The surface this nanobody covered on YALI0F21373p, a Yarrowia protein, was mostly helical: a hydrophobic patch with a polar rim, extending into loops near the end of the chain. All structures and outcomes here came from computation, and none was measured in the lab.

Target: MPGKYTLDVEIPFPNDRQAQIVCTTISQDKPLKADELSHELTTKGSSLLIHFAAASNRSLRVGVNNMMDNIGTAIECLDELDLDKFGP

Starting nanobody: EVQLVESGGGLVKPGGSLRLSCAASGFTSSILTMAWFRQAPGKEREFVSAITLDDVIKYADSVKGRFTISRDNAKNSLYLQMNSLRAEDTAVYYCAAGVLGGSGGSDSYWGQGTLVTVSS

Modelled complex:
């Protein structure tokens, strides 16, 4: 059902383990509006591969931005142990 | 329903050891970070130790060399081995878990705590 507007993204990571952890973590989050946006995440070696498909350019832009924000948060939590996420 | 349940607290003499456990249940996504915090009476809650899903570990300076954190990702369980306990380690120990919250944020969850008393 998600439509005509697609984007493929490849994100290289320092090693296979980090790519796999991020892939697994992000794959567990479902899009809030699944009939407007879908994504498929896989790994190839140390790279995270993401395929987006959306019903509109607006939905694609919002979905990609949200995904990039989530990936950034996951990296901060995994690589730098950002304890500020547990509050003061 | 999401729950974190701590166990293993108790009364121990100075120099003794205790092992705390935390069982996580009801989570539908990966737990990126698990942590132990503690709060002594009349004091602010303080960080003890944390471990990420990628096995990055941090300890508060006050517990380094005495406490060892570990996690079992298959069971979603967190452990804290506490050796060479001192009176100042007396506190309620809390398990905390961090997951992605969506929109670039994270959500945190807390257990109810387990009391550790180190006293002669």
């Amino acid at each position: 059902m998600p439509g005509k507007y697609t984007l493929d993204v490849e994100i290289p990571f320092p090693n296979d383990r980090q790519a796999q952890i991020v892939c697994t973590t992000i794959s567990q989050d479902k899009p809030l509006k699944a009939d407007e946006l879908s994504h498929e995440l896989t790994t190839k070696g140390s790279s995270l591969l993401i395929h987006f498909a959306a019903a509109s350019n607006r939905s694609l832009r919002v979905g990609v931005n949200n995904m990039m924000d989530n990936i950034g948060t996951a990296i901060e939590c995994l690589d730098e142990l950002d304890l500020d996420k547990f509050g003061p | 329903e999401v729950q974190l349940v701590e166990s293993g607290g108790g009364l121990v003499k100075p120099g003794g050891s205790l092992r705390l456990s935390c069982a996580a249940s009801g989570f539908t996504s990966s737990i990126l970070t698990m942590a132990w915090f503690r709060q002594a009476p009349g004091k602010e809650r303080e960080f003890v130790s944390a471990i990420t899903l990628d096995d990055v570990i941090k300890y508060a300076d006050s517990v380094k060399g005495r406490f060892t954190i570990s996690r079992d990702n298959a069971k979603n369980s967190l452990y804290l081995q506490m050796n060479s306990l001192r009176a100042e380690d007396t506190a309620v120990y809390y398990c905390a878990a961090g997951v992605l919250g969506g929109s670039g944020g994270s959500d945190s969850y807390w257990g109810q705590g387990t009391l550790v008393t180190v006293s002669s």

Numbering is sequential along each chain, not by an antibody scheme. Every substitution was in the binder, and each variant was built on and compared with the best design so far, the incumbent.

T28N + L53M changed a CDR1 threonine that grazed target Q28 and a CDR2 leucine resting on target I21. The variant ranked lower. It could not be placed reliably on the target, and the pairing left the responsible substitution unknown.

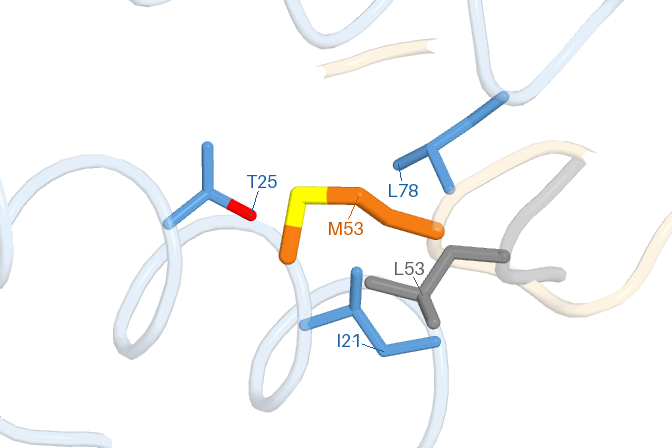
L53M near target I21, T25 and L78, with the old side chain gray, the new one orange and target residues blue. These views use one predicted model apiece and draw its polar contacts as dashes; some don't hold up in repeat predictions, and the text doesn't count them.

L32E replaced a CDR1 leucine lying against target T25, A74, C77 and L78. This was predicted to diminish binding. No dependable complex emerged, plausibly because a carboxylate is costly to bury among mostly nonpolar neighbors.

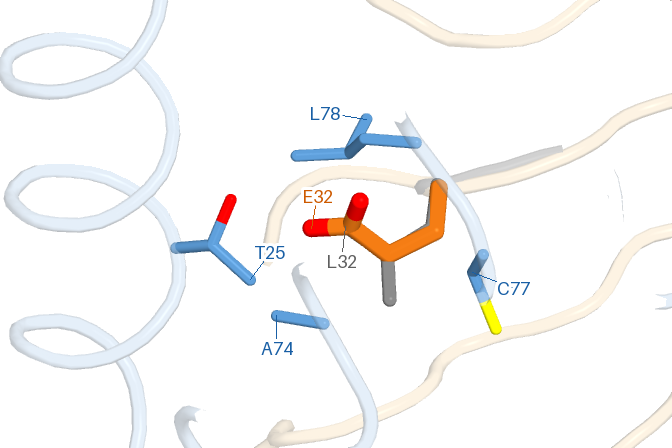
L32E overlaid on the incumbent's pose, beside target T25, A74, C77 and L78.

L53F put an aromatic ring in place of the CDR2 leucine touching target I21. It was inferior by the score, with an uncertain binding mode. Since phenylalanine is also hydrophobic, shape probably mattered here.

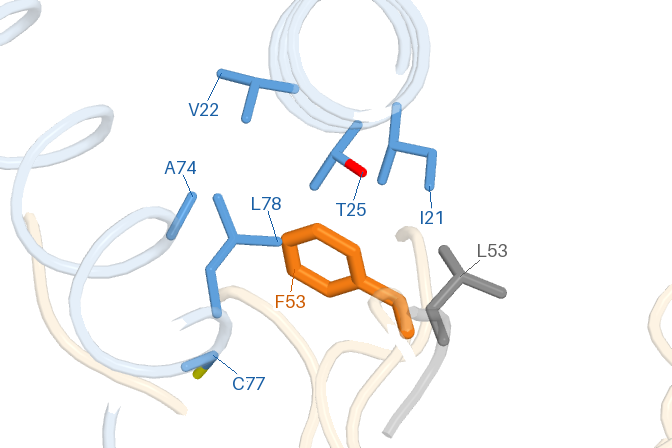
L53F among target I21, T25, A74, C77 and L78.

A97V enlarged a CDR3 alanine that only brushed target F86. It ranked far higher and became the incumbent. The valine still hardly reached F86, but contacts shifted elsewhere. Binder S30 gained a hydrogen bond to the target T25 backbone, binder F47 met target L81, and binder T52 met target D79. Meanwhile, binder L32 left target T25 and A74, and binder A35 left target F86. Direct contact did not explain the gain; the branched side chain may have steadied the binder's loops.

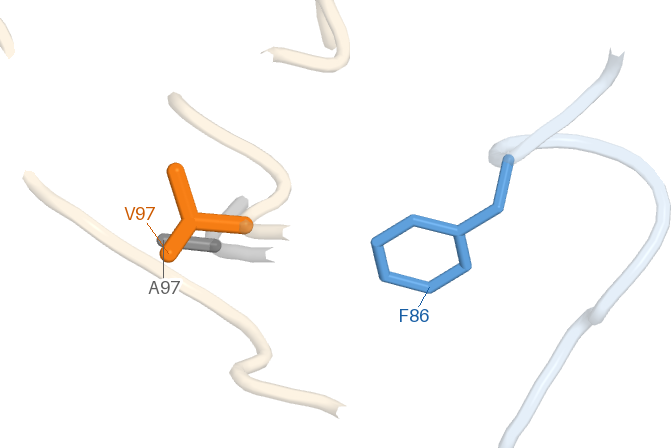
A97V beside target F86.

S30H + G104Q altered two loops. In CDR1, S30 hydrogen-bonded to target T25, Q28 and D29, while in CDR3 the G104 backbone bonded to target N70 and T73. The pair was expected to hurt badly. No credible pose resulted, and either larger residue could have crowded these close polar contacts.

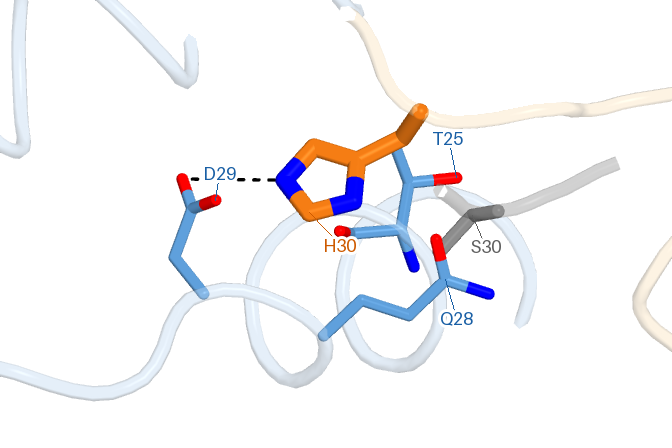
S30H with target T25, Q28 and D29.

T33K + L53Y replaced a CDR1 threonine on target F86 and the CDR2 leucine, which now nestled among target I21, A74, C77 and L78 and shared a backbone hydrogen bond with C77. The variant ranked far lower and had no settled placement. A charge beside the target's phenyl ring, a bulky tyrosine in the leucine's niche, or both may have been responsible.

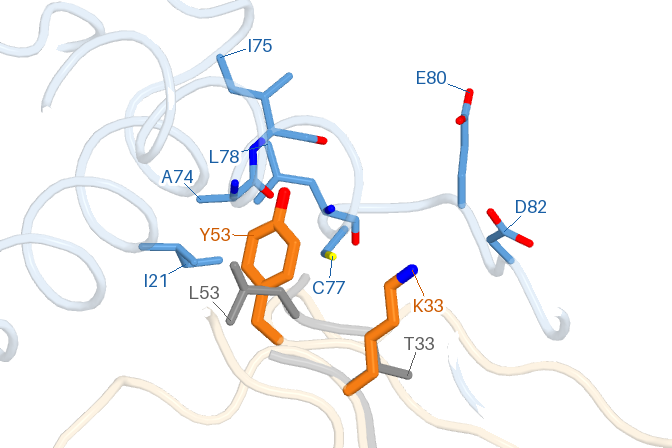
L53Y + T33K overlaid on the incumbent's pose, with target residues including I21, A74, C77 and L78.

D54N neutralized a CDR2 aspartate that formed a salt bridge with target R17, hydrogen-bonded to target Q18 and the L78 backbone, and touched target I21 and L78. The ranking was essentially unchanged, so the incumbent stayed. Asparagine kept the I21 and L78 contacts and hydrogen-bonded to target R17 and D79, while binder S103 gained bonds to target N66 and N70. The charge appeared dispensable, perhaps offset by those new bonds.

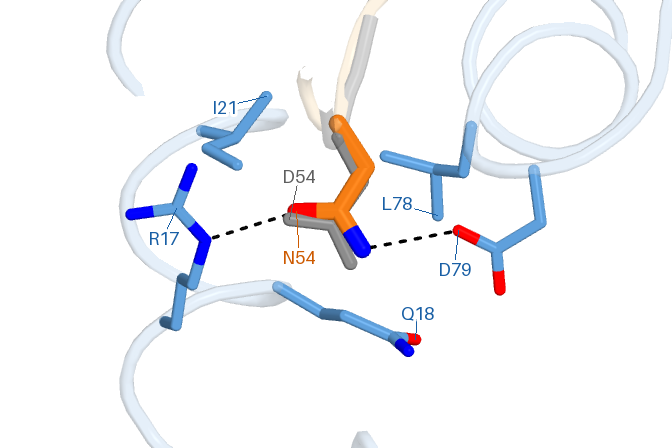
D54N with target R17, Q18, I21, L78 and D79.

S108I swapped a small CDR3 serine against target F86 for a branched hydrophobe. It was predicted to diminish binding sharply. The complex could not be modelled reliably, suggesting little spare room on this side of the ring.

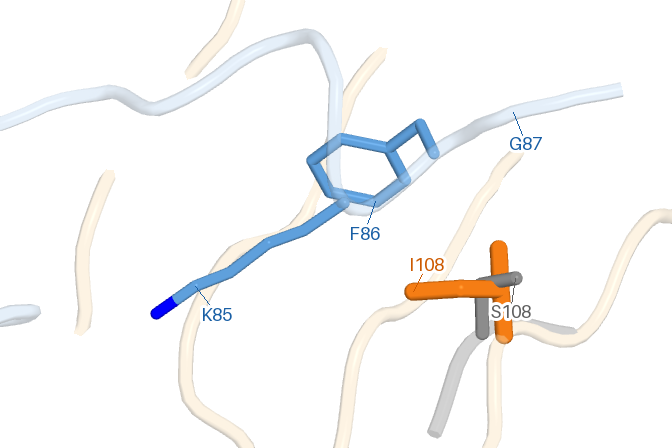
S108I overlaid on the incumbent's pose, near target K85, F86 and G87.

T33V + D54N changed the CDR1 threonine on target F86 along with the aspartate paired with target R17. The result was far inferior by the score, with no trustworthy pose. Because D54N alone had been neutral, suspicion fell on T33V or the combination. Valine is about threonine's size, so the missing hydroxyl may have mattered.

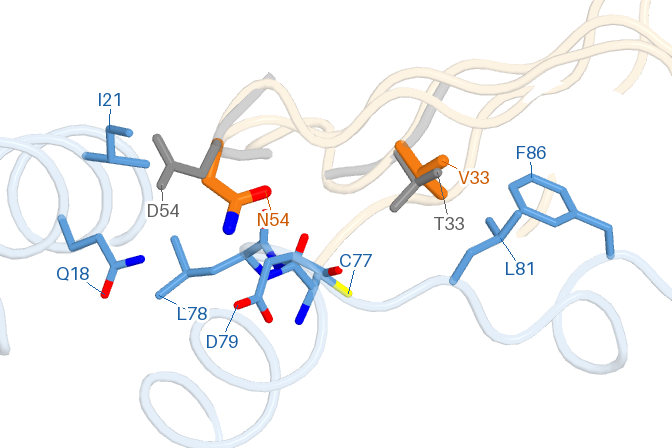
D54N + T33V overlaid on the incumbent's pose, with target residues including Q18, I21, L78 and F86.

T52I + G98L replaced a CDR2 threonine that hydrogen-bonded to the target L78 backbone and touched target D79, plus a CDR3 glycine at the edge of target F86. This ranked lower. I52 lay against target C77 and L81, and L98 against target K85 and F86. Despite some gains elsewhere, position 52 lost its hydrogen bond, and the polar links from binder S30, L53 and D54 to target Q28, C77 and R17, respectively, disappeared. Losing the threonine hydroxyl may have outweighed the added packing.

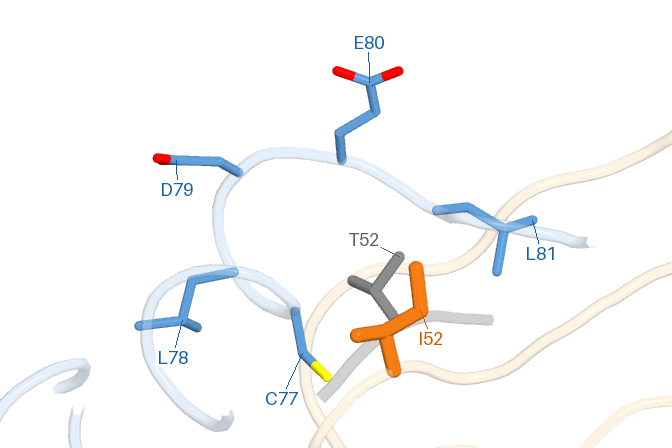
T52I beside target C77 through L81.

L32F enlarged the CDR1 leucine, whose remaining partner was target C77. It was expected to hurt considerably and left the binding mode unresolved. Together with L32E, this suggested a site suited to a moderately sized aliphatic residue.

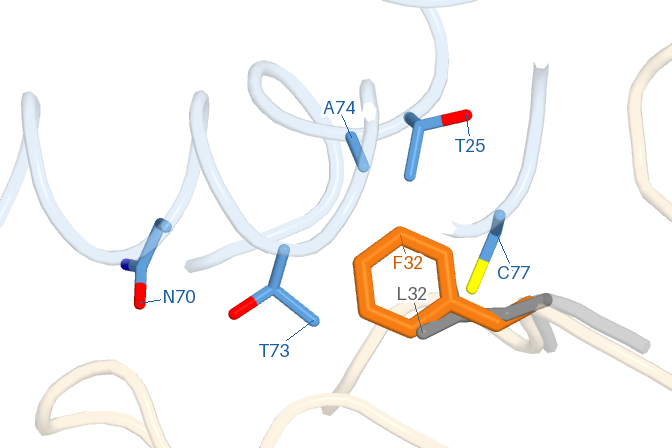
L32F with target T25, N70, T73, A74 and C77.

D54S + D55R removed both CDR2 aspartates that formed salt bridges with target R17. The variant ranked far lower, without a reliable complex. Putting a positive charge near the target arginine while removing its acidic partners was a likely cause, though neither substitution was tested alone.

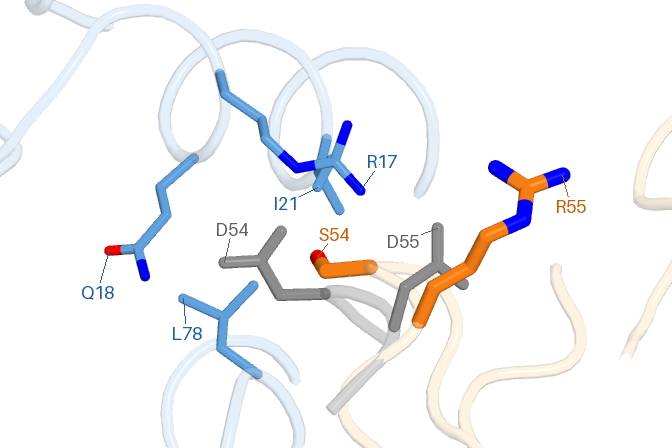
D54S + D55R overlaid on the incumbent's pose, near target R17, Q18, I21 and L78.

D54G + G98R removed the side chain contacting target R17, Q18, I21 and L78, and added one where glycine had skimmed target F86. The pair was predicted to boost binding and joined A97V in the incumbent. G54 hydrogen-bonded to target R17 and L78 through its backbone, and R98 lay against target K85 and F86. Binder A35 regained target F86, and binder S103 bonded to target N66. Fuller coverage of the aromatic ring may have helped, but the credit could not be divided.

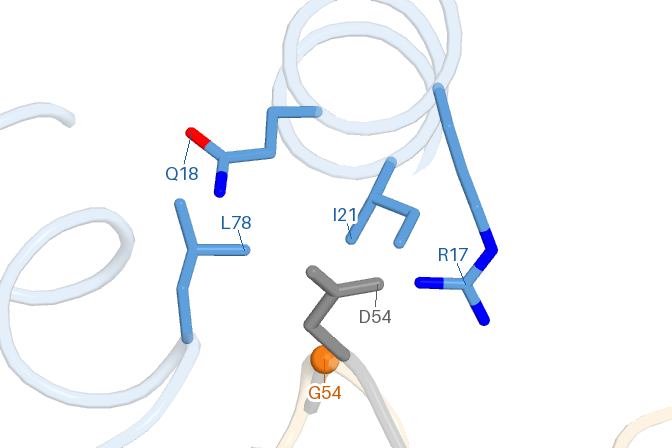
D54G with target R17, Q18, I21 and L78.

L53S shortened the CDR2 leucine, now surrounded by target I21, T25, A74, C77 and L78. It was far inferior by the score and had no convincing placement. A small polar side chain presumably left that hydrophobic hollow unfilled.

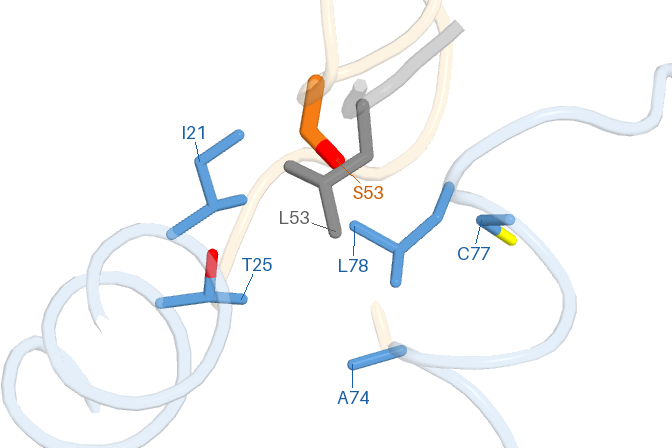
L53S overlaid on the incumbent's pose, among target I21, T25, A74, C77 and L78.

S30L + T52L removed the CDR1 and CDR2 hydroxyls that bonded to the target backbone at T25 and L78, respectively. This ranked far lower. L30 touched target T25 and Q28, L52 touched target D79, E80 and L81, and binder L100 reached target I26. However, neither leucine kept the old hydrogen bonds, binder G54 lost its bond to target L78, and binder D55 lost its salt bridge to target R17. Nonpolar contact seemed a poor replacement for these directional interactions.

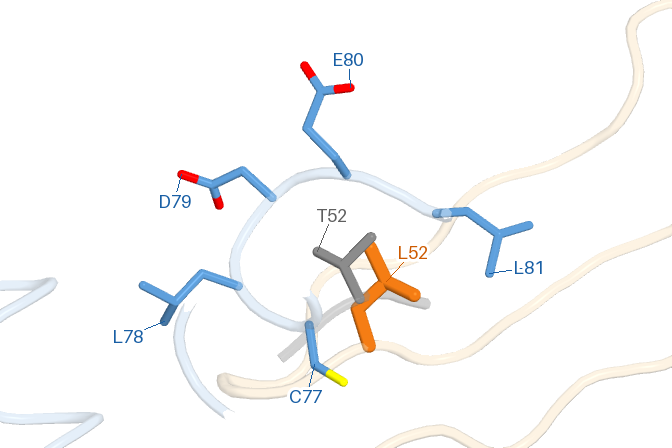
T52L beside target C77 through L81.

G105A added a methyl group to a CDR3 glycine in marginal contact with target T73. It was expected to make little difference and was not kept. The alanine was just as marginal, apparently offering neither useful packing nor a clash.

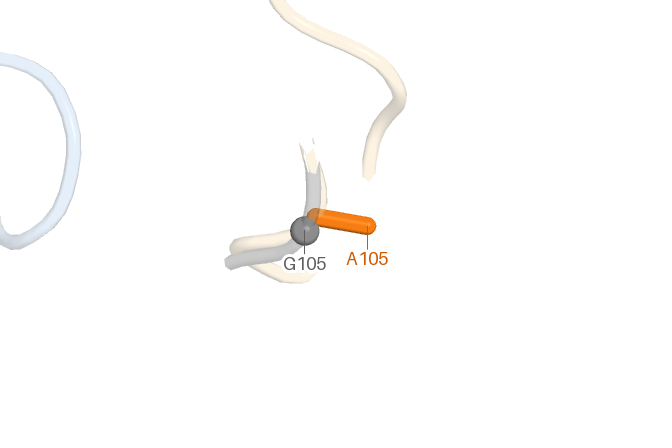
G105A, with no target residue close enough to be drawn.

T52R put a long, charged residue in place of the threonine bonded to the target L78 backbone. It was predicted to diminish binding greatly, and no firm pose emerged. As with the isoleucine and leucine variants, the result fitted a need for a compact hydrogen-bond donor.

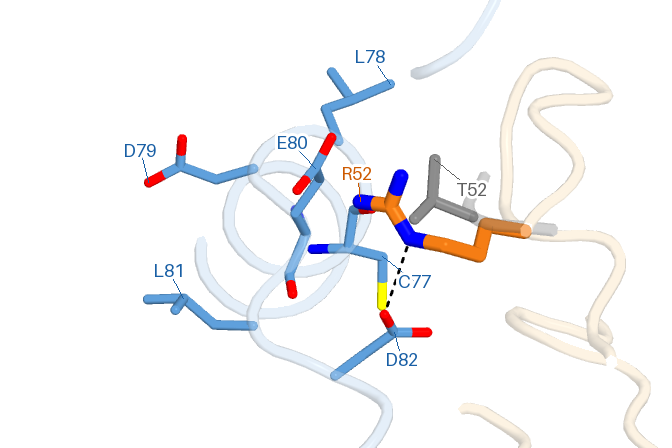
T52R beside target C77 through D82.

K58L replaced a CDR2 lysine leaning on target L81. The variant ranked far lower, with its placement in doubt. The contacts did not explain this, since leucine could in principle pack there too; lysine's reach or charge may have mattered.

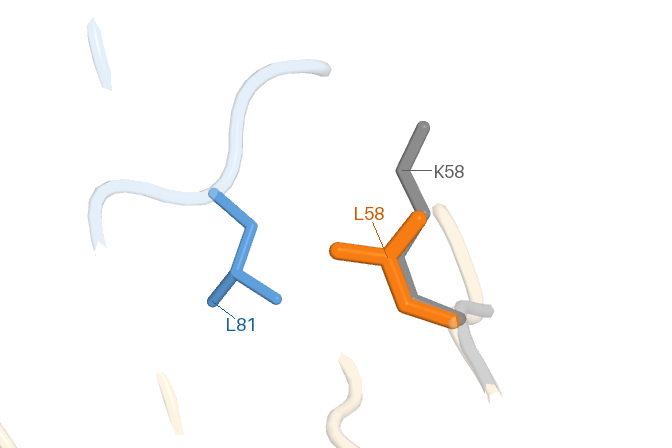
K58L overlaid on the incumbent's pose, beside target L81.

R98L + G101R changed the CDR3 arginine on target K85 and F86 and a nearby glycine with no consistent target partner. It was superior by the score and became the incumbent. L98 kept the arginine's partners, while R101 found no lasting contact. The loop's hydrogen bonds moved: binder G102 took over from S103 at target N66 and N70, and binder G105 bonded to target T73. Leucine may have suited the ring better, or R101 may have reshaped the loop.

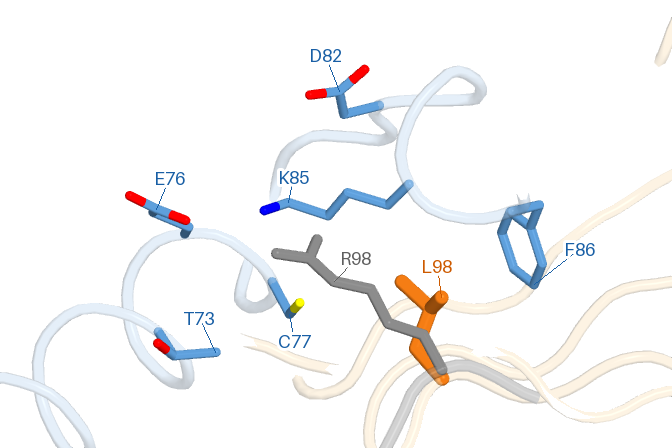
R98L with target residues including T73, C77, K85 and F86.

That variant, A97V + D54G + G98L + G101R relative to the start, was the best overall. It ranked far higher than the starting nanobody, and its interface was predicted with confidence.

Final nanobody: EVQLVESGGGLVKPGGSLRLSCAASGFTSSILTMAWFRQAPGKEREFVSAITLGDVIKYADSVKGRFTISRDNAKNSLYLQMNSLRAEDTAVYYCAVLVLRGSGGSDSYWGQGTLVTVSS

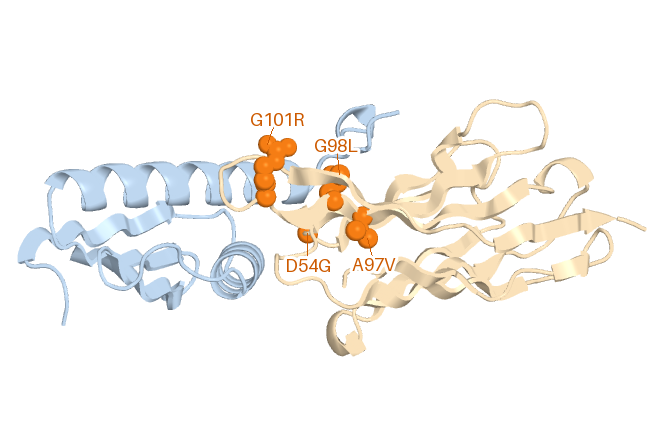
The final complex, with the target pale blue, the binder pale orange and side chains that differ from the start as orange spheres.

For this target, the predictions favored a binder with leucine at 53 in the hollow formed by target I21, T25, A74, C77 and L78, and another at 32 beside target C77. Target F86 was enclosed by binder T33, A35, F37, A96, L98, S108 and W110, while binder F47 and K58 covered target L81. Valine at binder position 97 was strongly preferred to alanine despite making little contact.

Around that core, the predictions favored small hydroxyl residues at binder positions 30 and 52 to bond with the target backbone, an acid at 55 facing target R17, and a glycine-rich CDR3 backbone along target N66, N70 and T73. Binder position 54 needed no charge. The changes to avoid, by these predictions, were aromatic or polar replacements at 32 and 53, extra bulk at 52 and 108, and leucine at 58. Evidence from paired substitutions also argued against replacing binder S30 or T33, or placing a positive charge opposite target R17.